Interviewer: The target is a DUF1659 domain-containing protein from Eubacteriales: MAVVKQPYSCSIKLRYQKGVNASGDPIFVNTTYSKAKVTATDQDLYDVATAINSLQNSALLGVYRADDSELINQ

The starting minibinder is: MSEEELRRRLREAMRLVFPLFFNSSSADLASLSPRVRRRYEELFEEIVEKALRNPGLSPPEYGRMLFDAAERLSEMQ

Predicted starting complex, target first:
Amino acid sequence: MAVVKQPYSCSIKLRYQKGVNASGDPIFVNTTYSKAKVTATDQDLYDVATAINSLQNSALLGVYRADDSELINQ
Amino acid sequence: MSEEELRRRLREAMRLVFPLFFNSSSADLASLSPRVRRRYEELFEEIVEKALRNPGLSPPEYGRMLFDAAERLSEMQ
């Protein structure tokens, strides 16, 4: 009998700098895309971020992955 | 960005996004059934049309459209 991890959700977050405000402070935008397959590779997700960024002409600052898992005692 | 360039970039984005919700080996449109492939092309044209009508679409809106389209297509299985 062992506790196993069962992944059940995967999402990515993209962080962009959209510009600066009148005071010179950066304006950041965070965008989350949920319901990716838990089996997606990190490279797959980074390539998605790059492709989406190409449609927006924004300065991509970071790509982040979040996974949620259930712990199950079998 | 021209319509031609938009279509080119959108096709690449869809090719990369759709395996996340579809069989990862099915990035090749030729392997899809005719019904699924027809729906894929319909979803592509819907996104193009929305983008052409709204040239100032925000970053969240492009990603949302792509991921929602992938989810809708995956539900046809």
């Amino acid at each position: 009998m062992a506790v196993v991890k069962q992944p059940y959700s995967c999402s990515i977050k993209l962080r962009y700098q959209k510009g600066v405000n009148a005071s010179g402070d950066p304006i950041f935008v965070n965008t989350t895309y949920s319901k990716a397959k838990v089996t997606a590779t990190d490279q797959d997700l980074y390539d998605v971020a790059t492709a989406i960024n190409s449609l927006q002409n924004s300065a991509l600052l970071g790509v982040y992955r979040a996974d949620d898992s259930e712990l199950i005692n079998q | 960005m021209s319509e031609e360039e938009l279509r080119r970039r959108l096709r690449e984005a869809m090719r990369l996004v759709f395996p996340l919700f579809f069989n990862s080996s099915s990035a090749d449109l030729a392997s899809l059934s005719p019904r699924v492939r027809r729906r894929y092309e319909e979803l592509f044209e819907e996104i193009v049309e929305k983008a052409l009508r709204n040239p100032g679409l925000s970053p969240p809106e492009y990603g949302r459209m792509l991921f929602d389209a992938a989810e809708r297509l995956s539900e046809m299985q």

Designer: All the structures and binding effects here come from computation rather than measurement.

Interviewer: What's the verdict on the first trial, with tyrosine in place of the binder's Leu16, methionine in place of Leu20 and valine in place of Tyr62?

Designer: Unfavorable: much weaker predicted binding. Tyr16 and Met20, in the first helix, touch more of the target, and Val62 keeps contact with target Leu55. However, binder Arg9, Val17 and Pro59 stop resting against target Ser54, Val48 and Tyr16, respectively. The starting design remains the current lead.

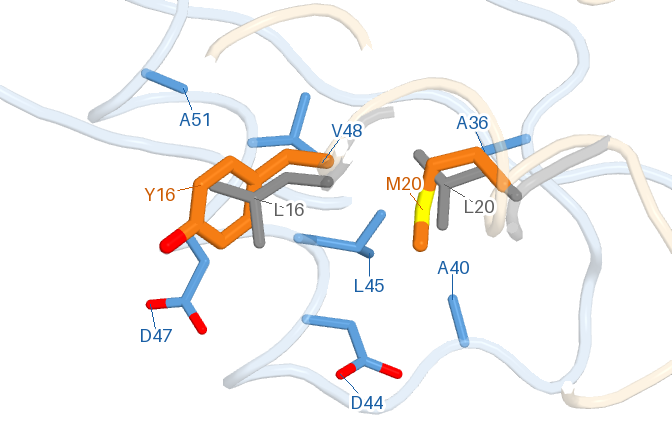
Methionine in place of Leu20 and tyrosine in place of Leu16 near target Asp44, Asp47 and Val48, with old side chains gray, new ones orange and target residues blue. The close-ups each come from a single predicted structure, whose polar contacts are dashed; the discussion ignores those that don't recur across predictions.

Interviewer: Can methionine in place of Phe67 be regarded as beneficial?

Designer: Yes, it is predicted to help, and it joins the current lead. In the third helix, phenylalanine touches target Tyr33 and Val48, while methionine keeps only Tyr33. A flexible chain may fit more easily, but the contacts don't explain the gain.

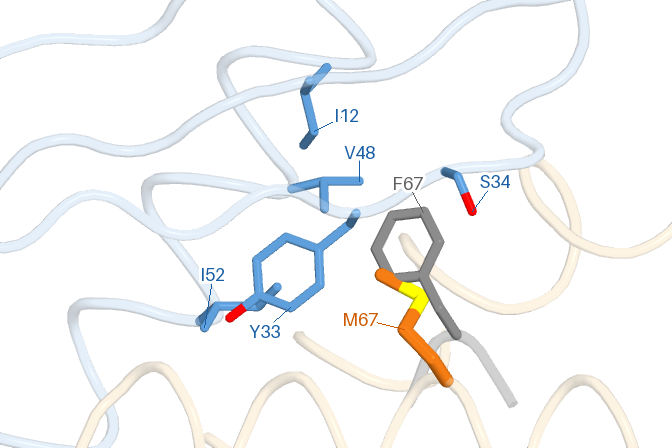
Methionine in place of Phe67, near target Tyr33 and Val48.

Interviewer: Does leucine in place of Phe21, with glutamate for Ser25, phenylalanine for Pro60 and tryptophan for Tyr62, weaken or strengthen binding?

Designer: It greatly weakens predicted binding. Phe21, in a binder loop, lies along target residues Tyr33 to Ala36, whereas leucine only grazes Lys35 and Ala36. Position 60 loses target Tyr16, although Trp62 gains a hydrogen bond to target Leu55's backbone. The lost loop contacts may matter, but no substitution is isolated.

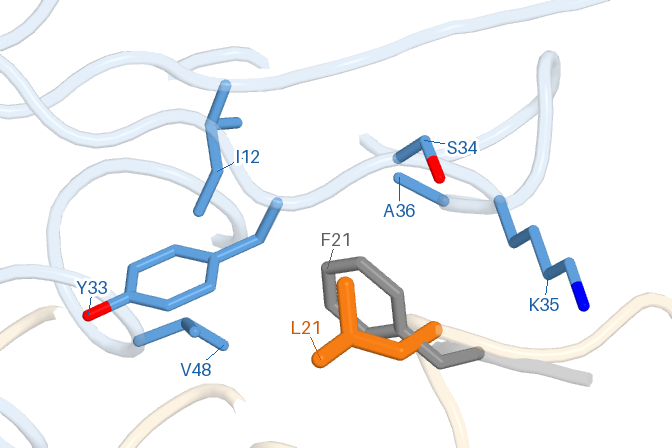
Leucine in place of Phe21, near target Tyr33, Lys35 and Ala36.

Interviewer: What's the verdict on phenylalanine in place of Leu10?

Designer: Indifferent: no real predicted change, so leucine stays. Both side chains meet target Leu55 from the first helix, suggesting that either supplies enough nonpolar surface.

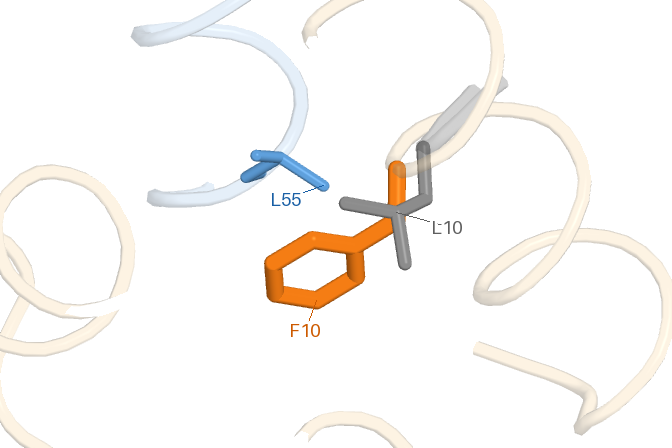
Phenylalanine in place of Leu10, beside target Leu55.

Interviewer: Is phenylalanine in place of Leu16 beneficial, together with isoleucine for Phe22, glutamate for Pro60 and serine for Arg64?

Designer: No, the set is predicted to be detrimental. Phe16 adds target Val48, but position 22 gives up target Lys35 and position 60 loses target Tyr16. Those losses may outweigh the addition.

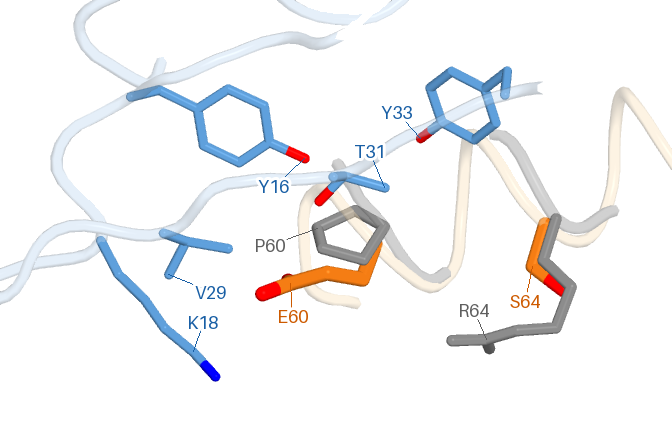
Glutamate in place of Pro60 and serine in place of Arg64, near target Tyr16, Thr31 and Tyr33.

Interviewer: Does lysine in place of Phe21, by itself, weaken or strengthen binding?

Designer: It sharply weakens modelled binding. Lysine touches target Lys35 and hydrogen-bonds to its backbone, but abandons the ring's contacts with target Tyr33, Ser34 and Ala36. A slender, charged chain apparently cannot replace that broad nonpolar face.

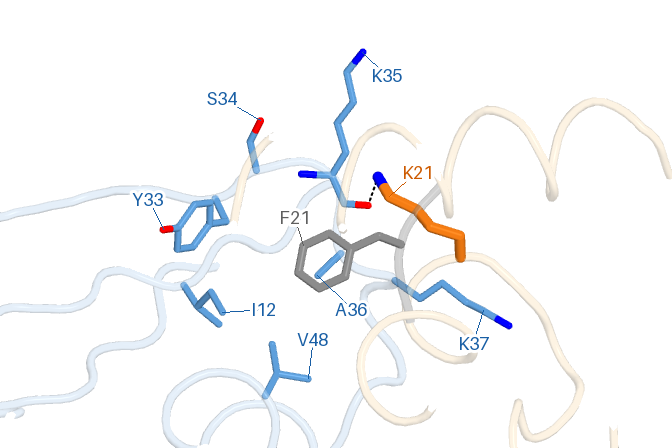
Lysine in place of Phe21, near target Tyr33, Ser34 and Lys35.

Interviewer: What's the verdict on phenylalanine in place of Leu6, leucine in place of Pro59 and glutamine in place of Arg64?

Designer: Favorable: stronger predicted binding, and all three enter the current lead. Phe6 settles against target Leu55, which leucine only brushed. In the third helix, Leu59 keeps target Tyr16 and trades Gln56 for Leu14, Ile52 and Asn53. Position 64 hardly reaches target Tyr33 either way. Fuller hydrophobic contact is a plausible reason, though the credit belongs to the set.

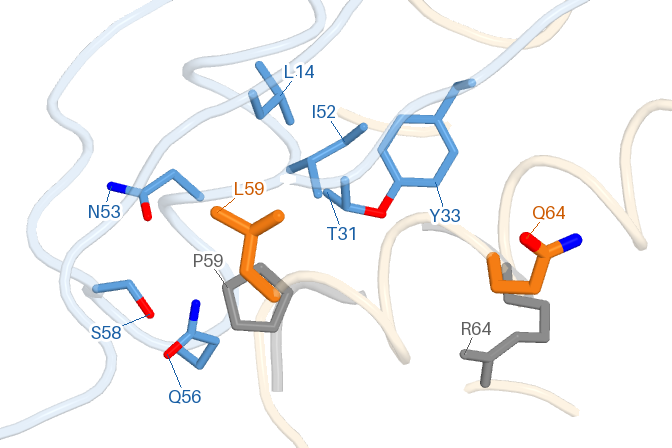
Leucine in place of Pro59 and glutamine in place of Arg64, near target Leu14, Tyr33 and Ile52.

Interviewer: Can tryptophan in place of Phe21, with leucine for Met1 and alanine for Leu66, be called beneficial?

Designer: No, it is detrimental in the prediction. Tryptophan reaches target Ile12, Leu45 and Val48 and hydrogen-bonds to Ser34's backbone. Position 1 still meets target Leu55, while Ala66 loses faint contacts. Elsewhere, binder Pro60 loses its backbone hydrogen bond to target Tyr33, and binder Tyr62 leaves target Gln56. More contact at one position need not improve the whole.

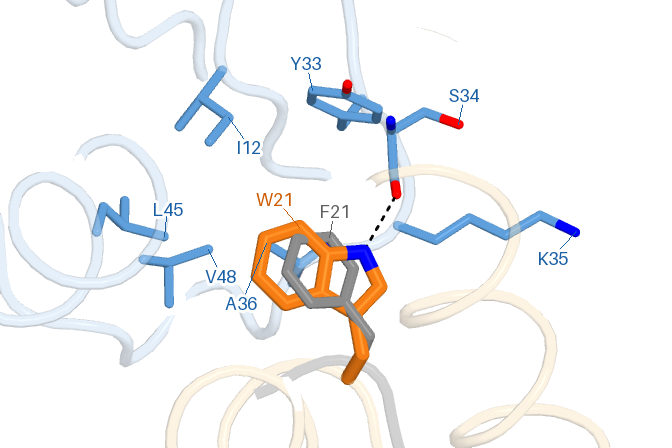
Tryptophan in place of Phe21, near target Ile12, Leu45 and Val48.

Interviewer: Does tyrosine in place of Phe6, with glutamate for Leu20 and methionine for Leu59, weaken or strengthen binding?

Designer: It weakens predicted binding considerably. Glu20 keeps the backbone hydrogen bond with target Lys37 but brings a negative charge beside target Asp44, where repulsion is likely. Tyr6 also retains little contact with target Leu55. Met59 keeps leucine's partners and adds target Gln56, without rescuing the design.

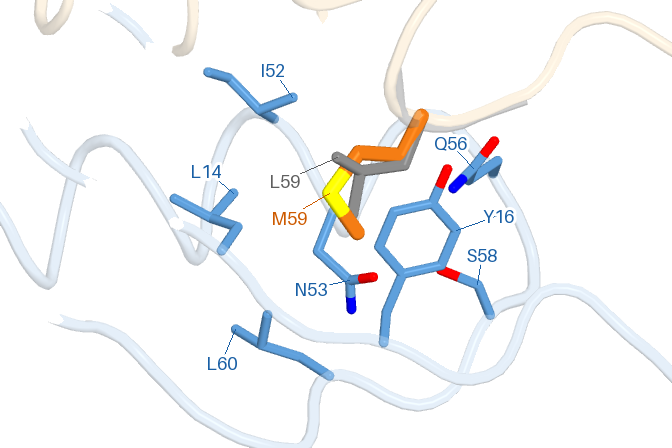
Methionine in place of Leu59, near target Leu14, Ile52 and Gln56.

Interviewer: What's the verdict on arginine in place of Glu75?

Designer: Indifferent: computed binding is about the same, and glutamate stays. Neither residue makes lasting contact with the target from this end of the third helix, which probably explains why reversing the charge matters so little.

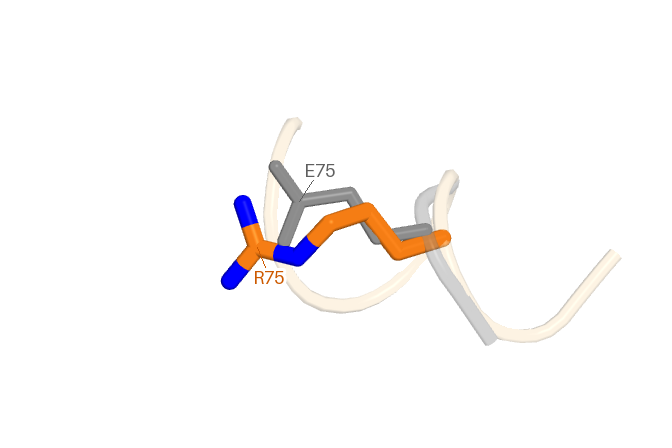
Arginine in place of Glu75, with no target residue close enough to draw.

Interviewer: Is alanine in place of Val17 beneficial, alongside lysine for Phe21 and glutamate for Pro60?

Designer: No, it is predicted to be highly detrimental. The shorter Ala17 scarcely reaches target Val48, Lys21 again loses target Ser34 and Ala36, and Glu60 only skims the target's strands. Since that lysine is very damaging alone, it is a likely contributor.

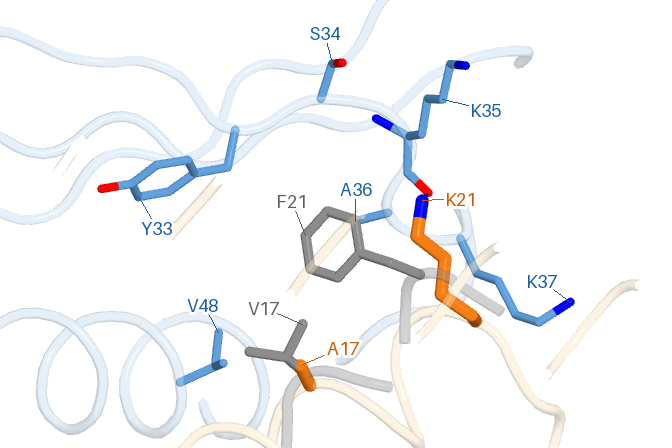
Lysine in place of Phe21 and alanine in place of Val17, near target Lys35 and Val48.

Interviewer: Does leucine in place of Phe6, with methionine for both Phe21 and the binder's Ala51, weaken or strengthen binding?

Designer: It greatly weakens expected binding. Met51 reaches target Leu55 from the second helix, but Leu6 largely lets go of it. Met21 keeps target Lys35 and Ala36 while losing Ser34. Being nonpolar may not be enough at position 21, though the other substitutions cloud that reading.

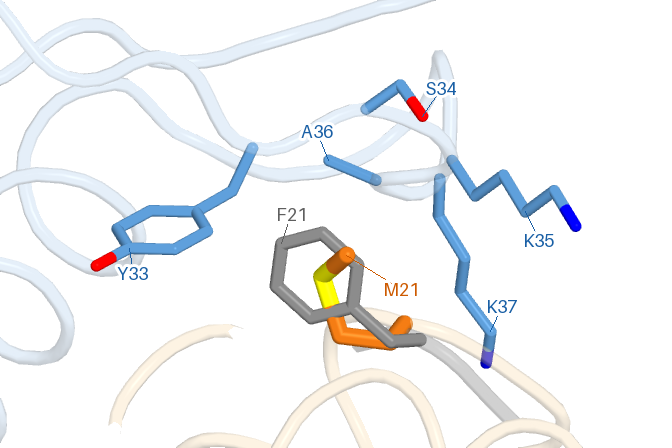
Methionine in place of Phe21, near target Ser34, Lys35 and Ala36.

Interviewer: What's the verdict on aspartate in place of Arg9, lysine in place of Ala13 and tyrosine in place of Leu20?

Designer: Unfavorable: far weaker predicted binding. The variant's placement is too uncertain for its contacts to explain why. In the current lead, Arg9 hydrogen-bonds to target Ser54's backbone, Ala13 sits against target Ala51, and Leu20 meets target Ala40 and Asp44. Changing size and charge along that face may spoil the fit.

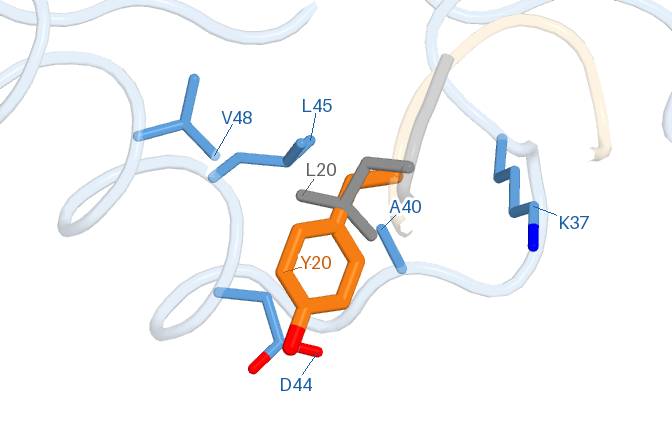
Tyrosine in place of Leu20, with target Lys37, Ala40 and Asp44.

Interviewer: Can tyrosine in place of Arg9 be considered beneficial, with isoleucine for Leu10, methionine for Tyr62 and leucine for Gly63?

Designer: No, the predicted effect is severely detrimental, and again no reliable bound arrangement emerges. The first three original residues contact the target stretch from Ser54 to Gln56, while Gly63 lies just within reach of target Tyr33 and Ile52. Leucine might crowd that spot, but this is conjecture.

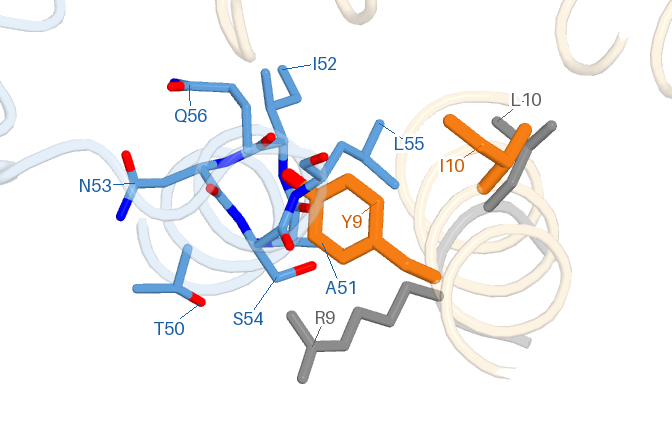
Tyrosine in place of Arg9 and isoleucine in place of Leu10, laid onto the earlier design's pose near target Ser54 and Leu55.

Interviewer: Does glutamate in place of Pro60, on its own, weaken or strengthen binding?

Designer: Neither; predicted binding is about steady, and the current lead stands. Glutamate keeps the backbone hydrogen bond to target Tyr33, adds one to target Tyr16, and leans on Thr31 instead of Tyr16. It looks like an even exchange.

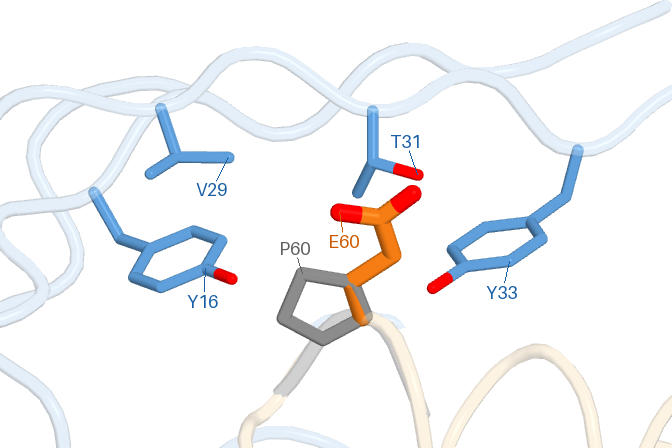
Glutamate in place of Pro60, near target Tyr16, Thr31 and Tyr33.

Interviewer: What's the verdict on arginine in place of Glu12, with valine for Pro19, glutamate for Pro60 and lysine for Tyr62?

Designer: Favorable: stronger predicted binding, and all four are kept. Arg12 gains contact with target Ala51, Val19 preserves the backbone hydrogen bond to target Lys37, and Glu60 lies against target Tyr16 and Val29. Lys62 hydrogen-bonds to target Leu55's backbone, though tryptophan does so too in a losing design. Binder Leu16 and Leu20 also take over target Val48 from Val17. No single substitution can claim the gain.

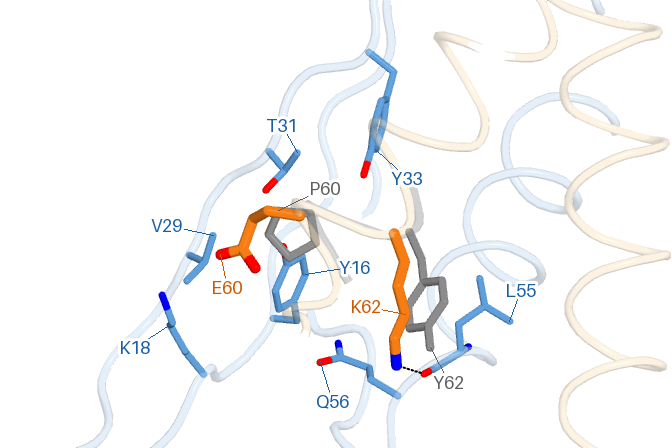
Glutamate in place of Pro60 and lysine in place of Tyr62, near target Tyr16, Val29 and Leu55.

Interviewer: Which design is best overall?

Designer: That one, which also carries Phe6, Leu59, Gln64 and Met67 and is predicted to bind far better than the start: MSEEEFRRRLRRAMRLVFVLFFNSSSADLASLSPRVRRRYEELFEEIVEKALRNPGLSLEEKGQMLMDAAERLSEMQ

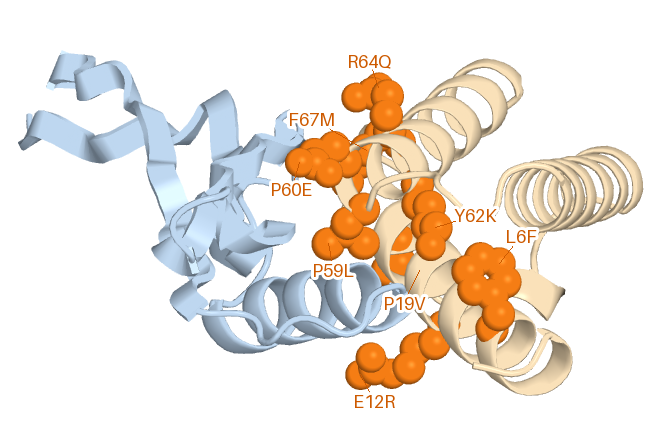
The final complex, with the target pale blue, the binder pale orange and side chains that differ from the start as orange spheres.

Interviewer: What does this target want from a binder?

Designer: The predictions favor mostly nonpolar cover for the target's helix. Binder Phe6 and Leu10 meet its Leu55, small Ala13 meets its Ala51, Leu16 and Leu20 meet its Val48, and Val17 and Leu59 meet its Ile52. Against target Tyr33, they prefer methionine to phenylalanine at position 67. At position 21 they favor phenylalanine: every design replacing it fares worse, although only lysine is tested alone.

Hydrogen bonds complete the modelled interface, from binder Arg9 and Lys62 to the backbone of target Ser54 and Leu55, and from the binder's backbone around Phe21 to target Lys35 and Lys37. Position 60 accepts proline or glutamate. The predictions argue against lysine at 21 and, less certainly, against an acid facing target Asp44 or sweeping changes around binder Arg9.